A leucine near the end of a helix sits in the middle of this site on the large ribosomal subunit protein eL30, from a Thermoproteota archaeon. Polar and aromatic residues surround it, and a short loop leads from the helix into a strand.

The target sequence is: MVDLAKELPLLFKTGKVVYGYKEVINVLYHGKVNGVIIASKIPKEIFDKLTYYCKLSNVPYYIFDGSSAELGKLCGKNFVISSIAILNAGESSILDLFKNE

The binder is a nanobody, which starts as: QVQLVESGGGSVQAGGSLRLSCAASGSNTNFDVTGWYRQAPGKQRELVAAILDIGVTMYADFVKGRFTISRDNAKNTVYLQMNSLKPEDTAVYYCKANRWSPRYYVPEDDYWGQGTQVTVSS

This is the structural model for those sequences.
Amino acid sequence: MVDLAKELPLLFKTGKVVYGYKEVINVLYHGKVNGVIIASKIPKEIFDKLTYYCKLSNVPYYIFDGSSAELGKLCGKNFVISSIAILNAGESSILDLFKNE
Amino acid sequence: QVQLVESGGGSVQAGGSLRLSCAASGSNTNFDVTGWYRQAPGKQRELVAAILDIGVTMYADFVKGRFTISRDNAKNTVYLQMNSLKPEDTAVYYCKANRWSPRYYVPEDDYWGQGTQVTVSS
């Protein structure tokens, strides 16, 4: 079980991420993304497109049960975050979210 | 058990066209995504194009406009039409298909073809 309250700030501090709907789609094109975290309480069109491009690029995703405001807060930000592409986990264990079991 | 068989590779002069086919056979061929990857000598394997079971497609920036991926569900076959071929397109082209875990949202059951050589001479 990954503790998002612990791992998300560590990811942002020590790793490499891209966030924002359009920015995440853009980096998925190059296939160098290790995983994507997607807030569940976002417009359906945006949610569907994010998941389609994850599948097309063979990148696992994780559905955060909450709003983009809640996800931004967990990342230590004062702005909303609808989705996070993880390019490098840094010192975090965030990639454990994408294990098959 | 699933088999992916690529065909349609070969040698062609620059500016020419080739059509690659990836035929899936065996039990349980209902993949969520099928794609074409390529690997040139000394380079890492890279995505060329992919298609979802619902028909949404994606192309790598370097092939957009020249290649078209499509599928024929009745034949369990995915195609890559390659036009305006360049010498830098020379590579082994691999078909890949997989399902997506409905529980964990990760790829599972990855299947790869053996690859088909594409050689483009100047």

Nothing here has been made or assayed, so structures and binding effects alike are predictions. Numbering runs sequentially along each chain, without an antibody scheme. At the outset, the binder's CDR2 covers that leucine, L56, and the nearby target residues Y52 and Y29, while CDR3 lies along the target's N58 to I63 and reaches its C-terminal tail.

The opening round tries M58W, and the variant is predicted to bind far less strongly than the starting design. The CDR2 methionine lies against the target's Y29, Y53, L56 and S57. With tryptophan, no reliable pose emerges, probably because a broad, rigid ring cannot follow the path of a flexible chain.

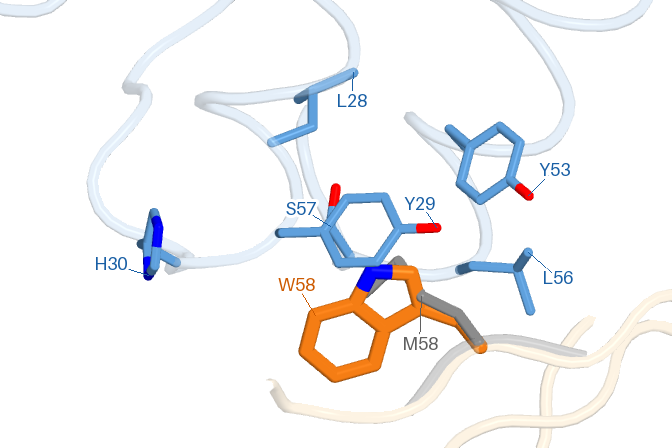
M58W laid onto the earlier pose near target Y29, Y53, L56 and S57, with the old side chain gray, the new one orange and target residues blue. Each close-up shows one of several predicted models, with close polar atoms joined by dashes; the description keeps to bonds found in a majority of the models.

If L52Y and I54G are made together, the binder is expected to bind far worse. In CDR2, L52 rests on the target's Y52, K55 and L56, and I54 also leans on that tyrosine. The variant has no convincing placement. Crowding at one position and a lost side chain at the other could each be responsible.

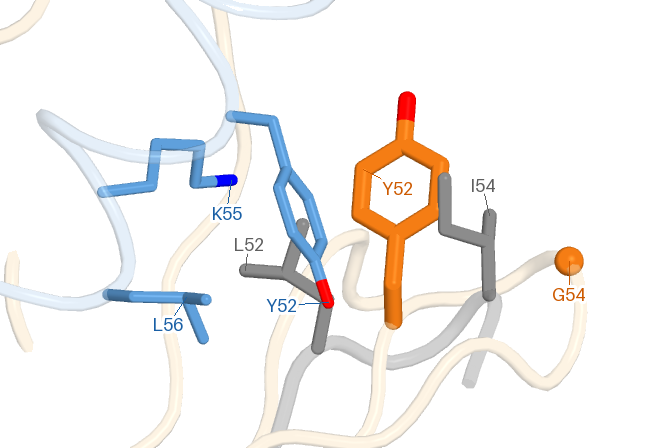
L52Y and I54G beside target Y52, K55 and L56.

Once Y59N, W100F and Y104N go in, the modelled binder holds the target more tightly, and this becomes the current lead. In CDR3, F100 gives up the target's C54 but keeps K55, N58, V59 and Y61. N104 trades packing on the tail for hydrogen bonds to the target's N100 and K99 backbone, and binder N98 gains one to target N58. Position 59 in CDR2 only grazes target Y29, before and after. The polar contacts plausibly help, though no swap can be credited alone.

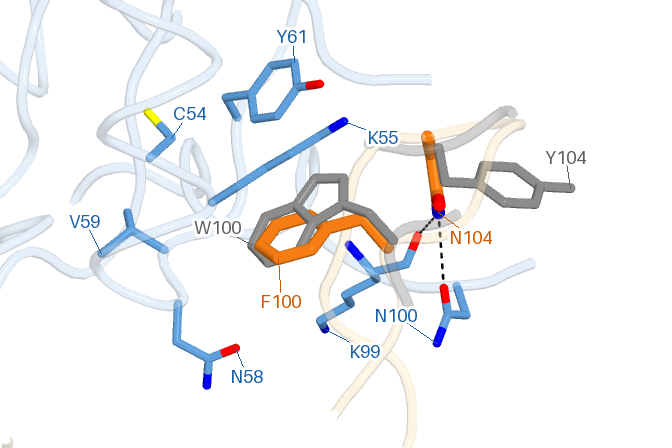
W100F and Y104N among target K55, N58, V59, Y61, K99 and N100.

With A50Y and N104W in place, predicted engagement is far worse than for the current lead, and the pose becomes uncertain. A50 in CDR2 sits directly on the target's L56, perhaps with no room for a ring, while tryptophan cannot reproduce the asparagine's hydrogen bonding to the tail.

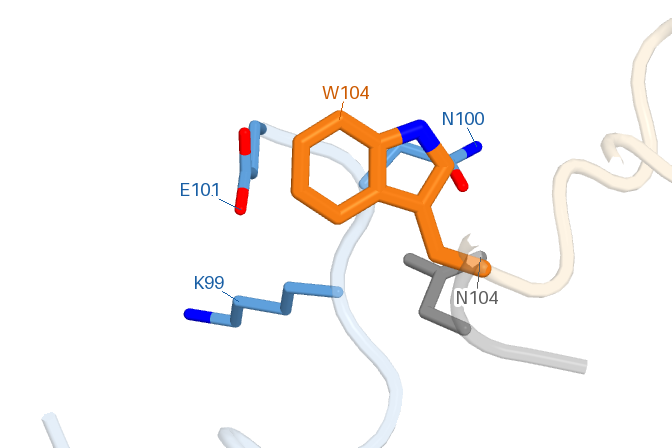
N104W laid onto the earlier pose beside target K99, N100 and E101.

The next round combines A50V, F100M and Y105G, which looks like a large downgrade in silico. Binder Y105 packs on the target's Y61 and I63 and pairs with Y61 backbone to backbone. Glycine removes that ring and loosens the chain, methionine replaces the ring at 100, and valine adds bulk over target L56. No dependable complex remains to tell these effects apart.

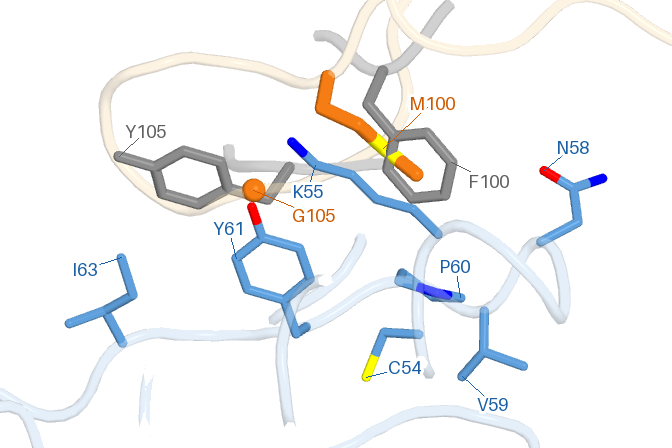
F100M and Y105G near target K55, N58, V59, Y61 and I63.

With R103K, N104D and Y105V, computed engagement falls sharply. R103 only brushes the target's E101, so I suspect the other CDR3 swaps: aspartate cannot donate the hydrogen bond that asparagine offers a backbone carbonyl, and valine covers less of the target strand than tyrosine. Without a trustworthy pose, that remains inference.

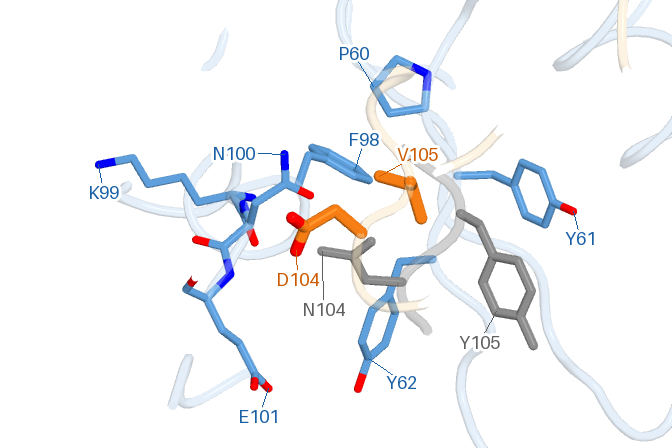
Y105V and N104D laid onto the earlier pose near target Y61, K99, N100 and E101.

The N98V variant is predicted to bind far less strongly than the current lead. This lone CDR3 swap removes the amide that hydrogen-bonds to the target's N58, and the binder no longer docks convincingly. The position seems to need a polar partner for that asparagine, although branching could also distort the loop.

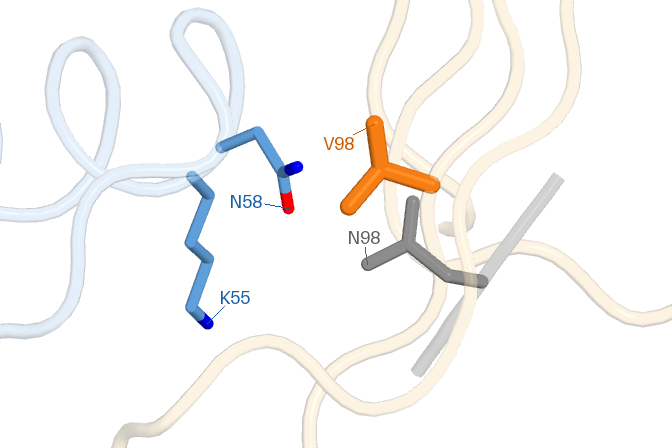
N98V beside target K55 and N58.

If P102E and D110T are made, the binder should bind better according to the model, and the pair is carried forward. Neither new CDR3 residue touches the target steadily, and the old D110 only skimmed its N58. Elsewhere, binder V33 settles on target K55 and binder K96 hydrogen-bonds to target N58. The benefit may be indirect, through loop shape.

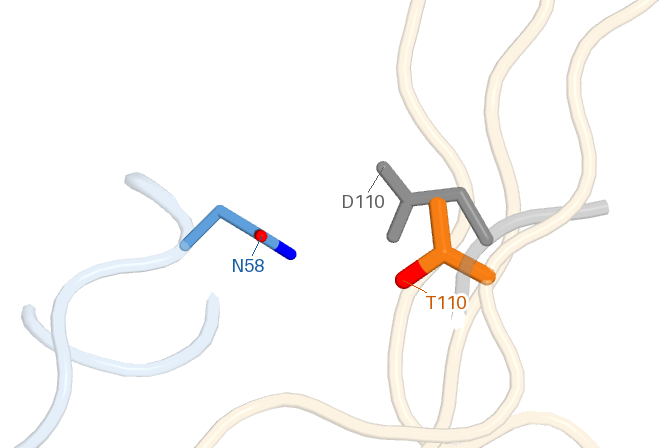
D110T near target N58.

Once L52F is made, the binder is predicted to hold the target more loosely. The ring keeps the target's Y52 but loses K55 and L56. Binder V33 and L47 pick up L56, and N98 reaches the K55 backbone, but binder M58 slips off target Y29 and S57, and K96 loses its hydrogen bond. The larger side chain appears to shift the whole fit.

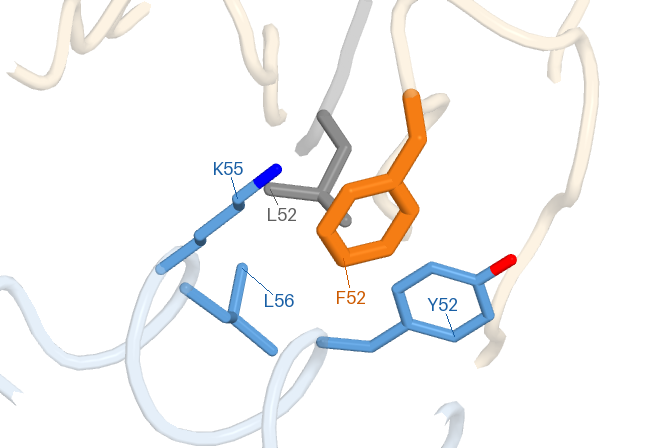
L52F beside target Y52, K55 and L56.

With F100V and Y105Q in place, the target is engaged far worse in the model. Both rings that lie against the target's Y61 are gone, and no clear binding mode survives. Valine is probably too short and glutamine too polar to replace that packing, though either might account for the loss.

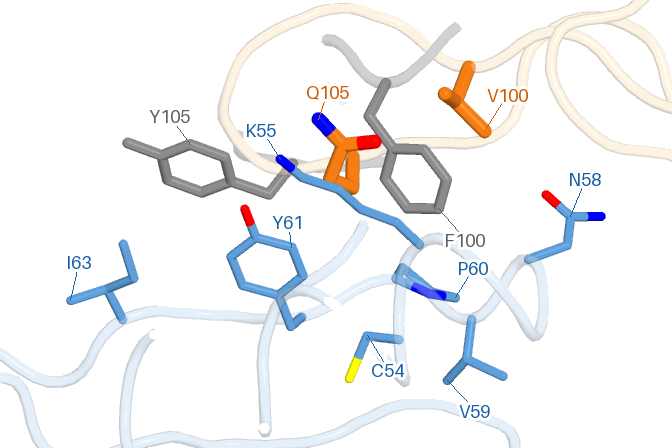
Y105Q and F100V near target K55, V59, Y61 and I63.

Next come A50L, K96Y and Y105S, which compute as a large downgrade, with no settled pose. Together they add bulk over the target's L56, remove the CDR3 lysine that bonds to its N58, and strip the ring from its Y61 and I63. The blame cannot be divided.

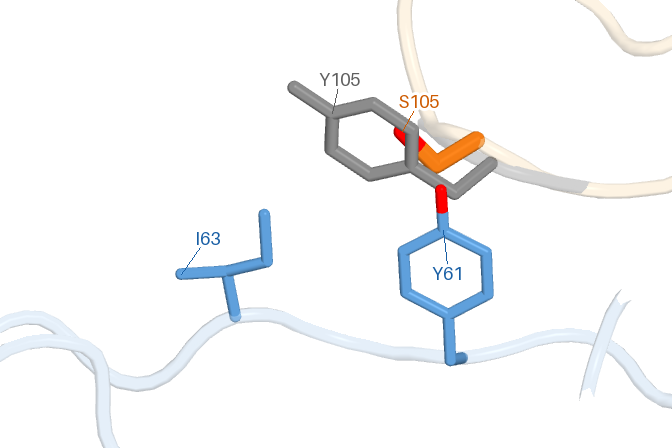
Y105S laid onto the earlier pose beside target Y61 and I63.

For F100Y, N104Y and Y105F, predicted engagement wanes steeply. Yet F105 keeps the tyrosine's contacts, and Y100 keeps its packing while adding hydrogen bonds to the backbone of target C54 and V59. The visible loss is at 104, where bonds to the tail give way to packing on target E101. That may matter, but the contacts hardly explain so large a drop.

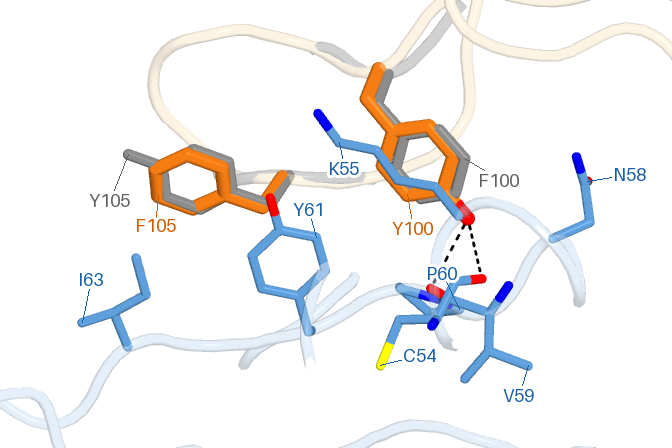
F100Y and Y105F among target C54, K55, V59, Y61 and I63.

The T57D variant is expected to bind about as strongly as the current lead, which stays in place. Either CDR2 side chain makes only glancing contact with the target's L56. Binder K96 loses its bond to target N58, suggesting that this bond is dispensable.

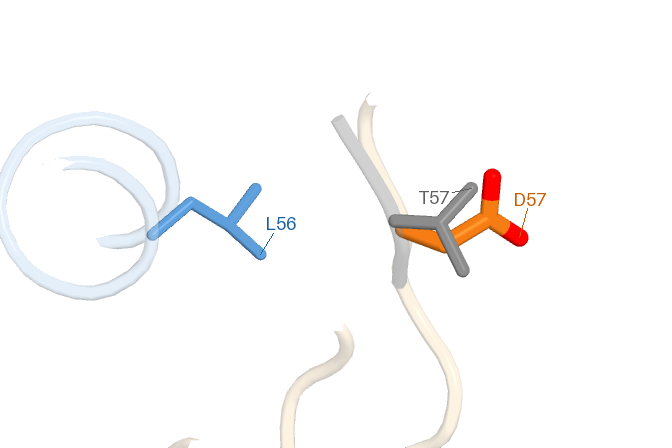
T57D near target L56.

If M58K is made, predicted binding improves, and the variant takes over as the current lead. Lysine still packs on the target's Y29 and L56, gives up Y53, and hydrogen-bonds to S57 and the L28 backbone. Binder D32 in CDR1 also gains a salt bridge to target K55, while binder V56 leaves target Y52 and the K96 bond lapses. Unlike tryptophan, lysine seems to keep methionine's slender fit, and it adds a tip suited to the oxygens nearby.

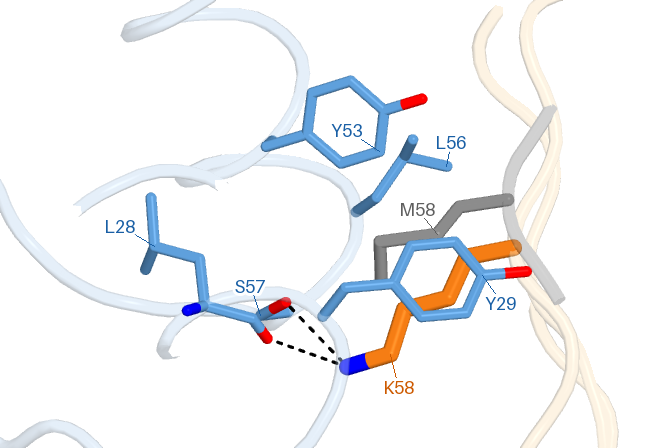
M58K among target L28, Y29, Y53, L56 and S57.

Once A50E and N98P go in, the modelled binder holds far more loosely and cannot be placed with confidence. Glutamate brings a charge against the target's hydrophobic L56, and proline removes the hydrogen bond to its N58. The earlier valine result suggests that losing binder N98 could be enough.

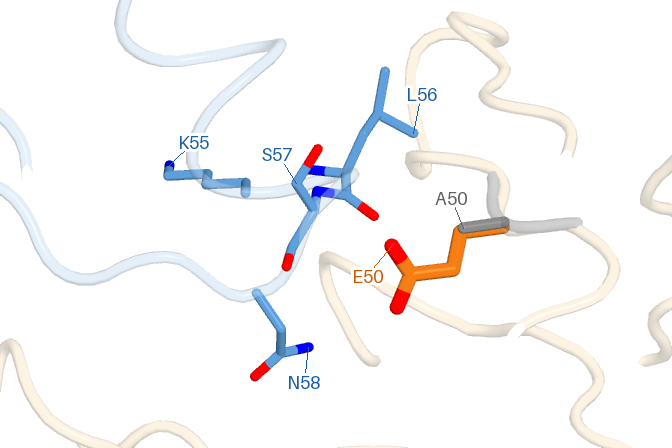
A50E laid onto the earlier pose near target K55, L56, S57 and N58.

With V56I and N59S in place, predicted engagement is about level with the current lead, and neither swap is kept. Binder residue 56 moves its contact from the target's L56 to Y52. Residue 59 bonds to target Y29 through its own backbone, which serine supplies equally well.

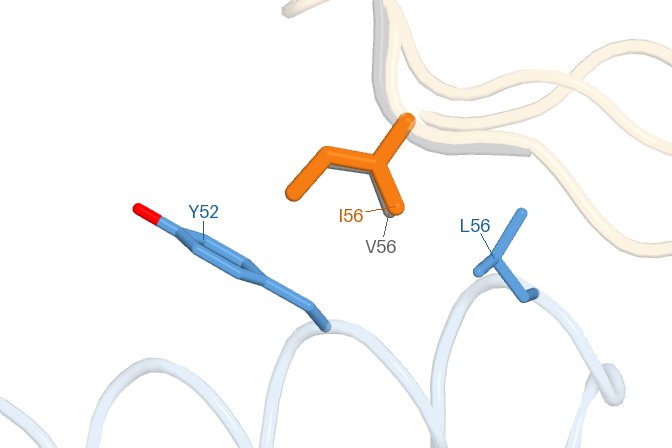
V56I beside target Y52 and L56.

P107I, checked in silico, looks like a large downgrade. The CDR3 proline rests on the target's N58 and P60. Isoleucine keeps only N58, and binder F100 loses target Y61, so proline probably both fits the surface and braces the loop.

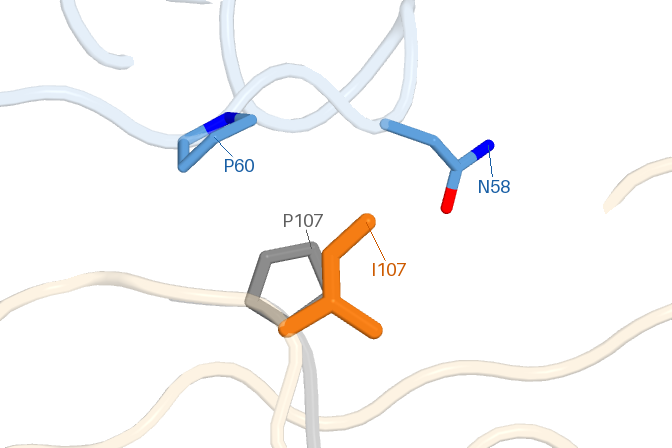
P107I beside target N58 and P60.

The best design overall carries M58K, Y59N, W100F, P102E, Y104N and D110T. It has a confidently modelled interface and is predicted to bind far better than the start.

Its sequence is: QVQLVESGGGSVQAGGSLRLSCAASGSNTNFDVTGWYRQAPGKQRELVAAILDIGVTKNADFVKGRFTISRDNAKNTVYLQMNSLKPEDTAVYYCKANRFSERNYVPEDTYWGQGTQVTVSS

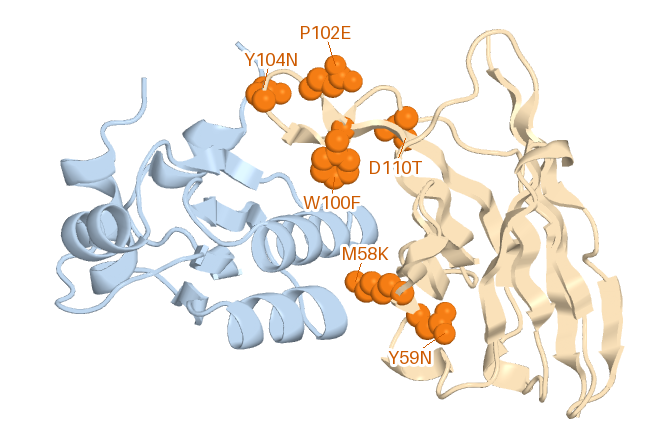
The final complex, with the target pale blue, the binder pale orange and side chains that differ from the start as orange spheres.

The predictions favor compact aliphatic side chains against the target's Y52, K55 and L56, especially leucine at binder position 52, where rings fare poorly. Alanine is the safe choice at 50, although its replacements were never tried alone. At 58, they favor a long, flexible hydrogen-bond donor reaching target L28 and S57, and disfavor tryptophan. Binder D32 complements the charge of target K55.

In CDR3, they favor asparagine at 98 to meet target N58 and proline at 107 against target P60, and a branched hydrophobic replacement at either is costly. Combined swaps also support keeping phenylalanine at 100 and tyrosine at 105 against target Y61, with the backbone pairing intact, and asparagine at 104 for the tail. Binder positions 56, 57 and 59 look more forgiving. What the models warn against is crowding the helix face or stripping CDR3 of its rings and polar anchors.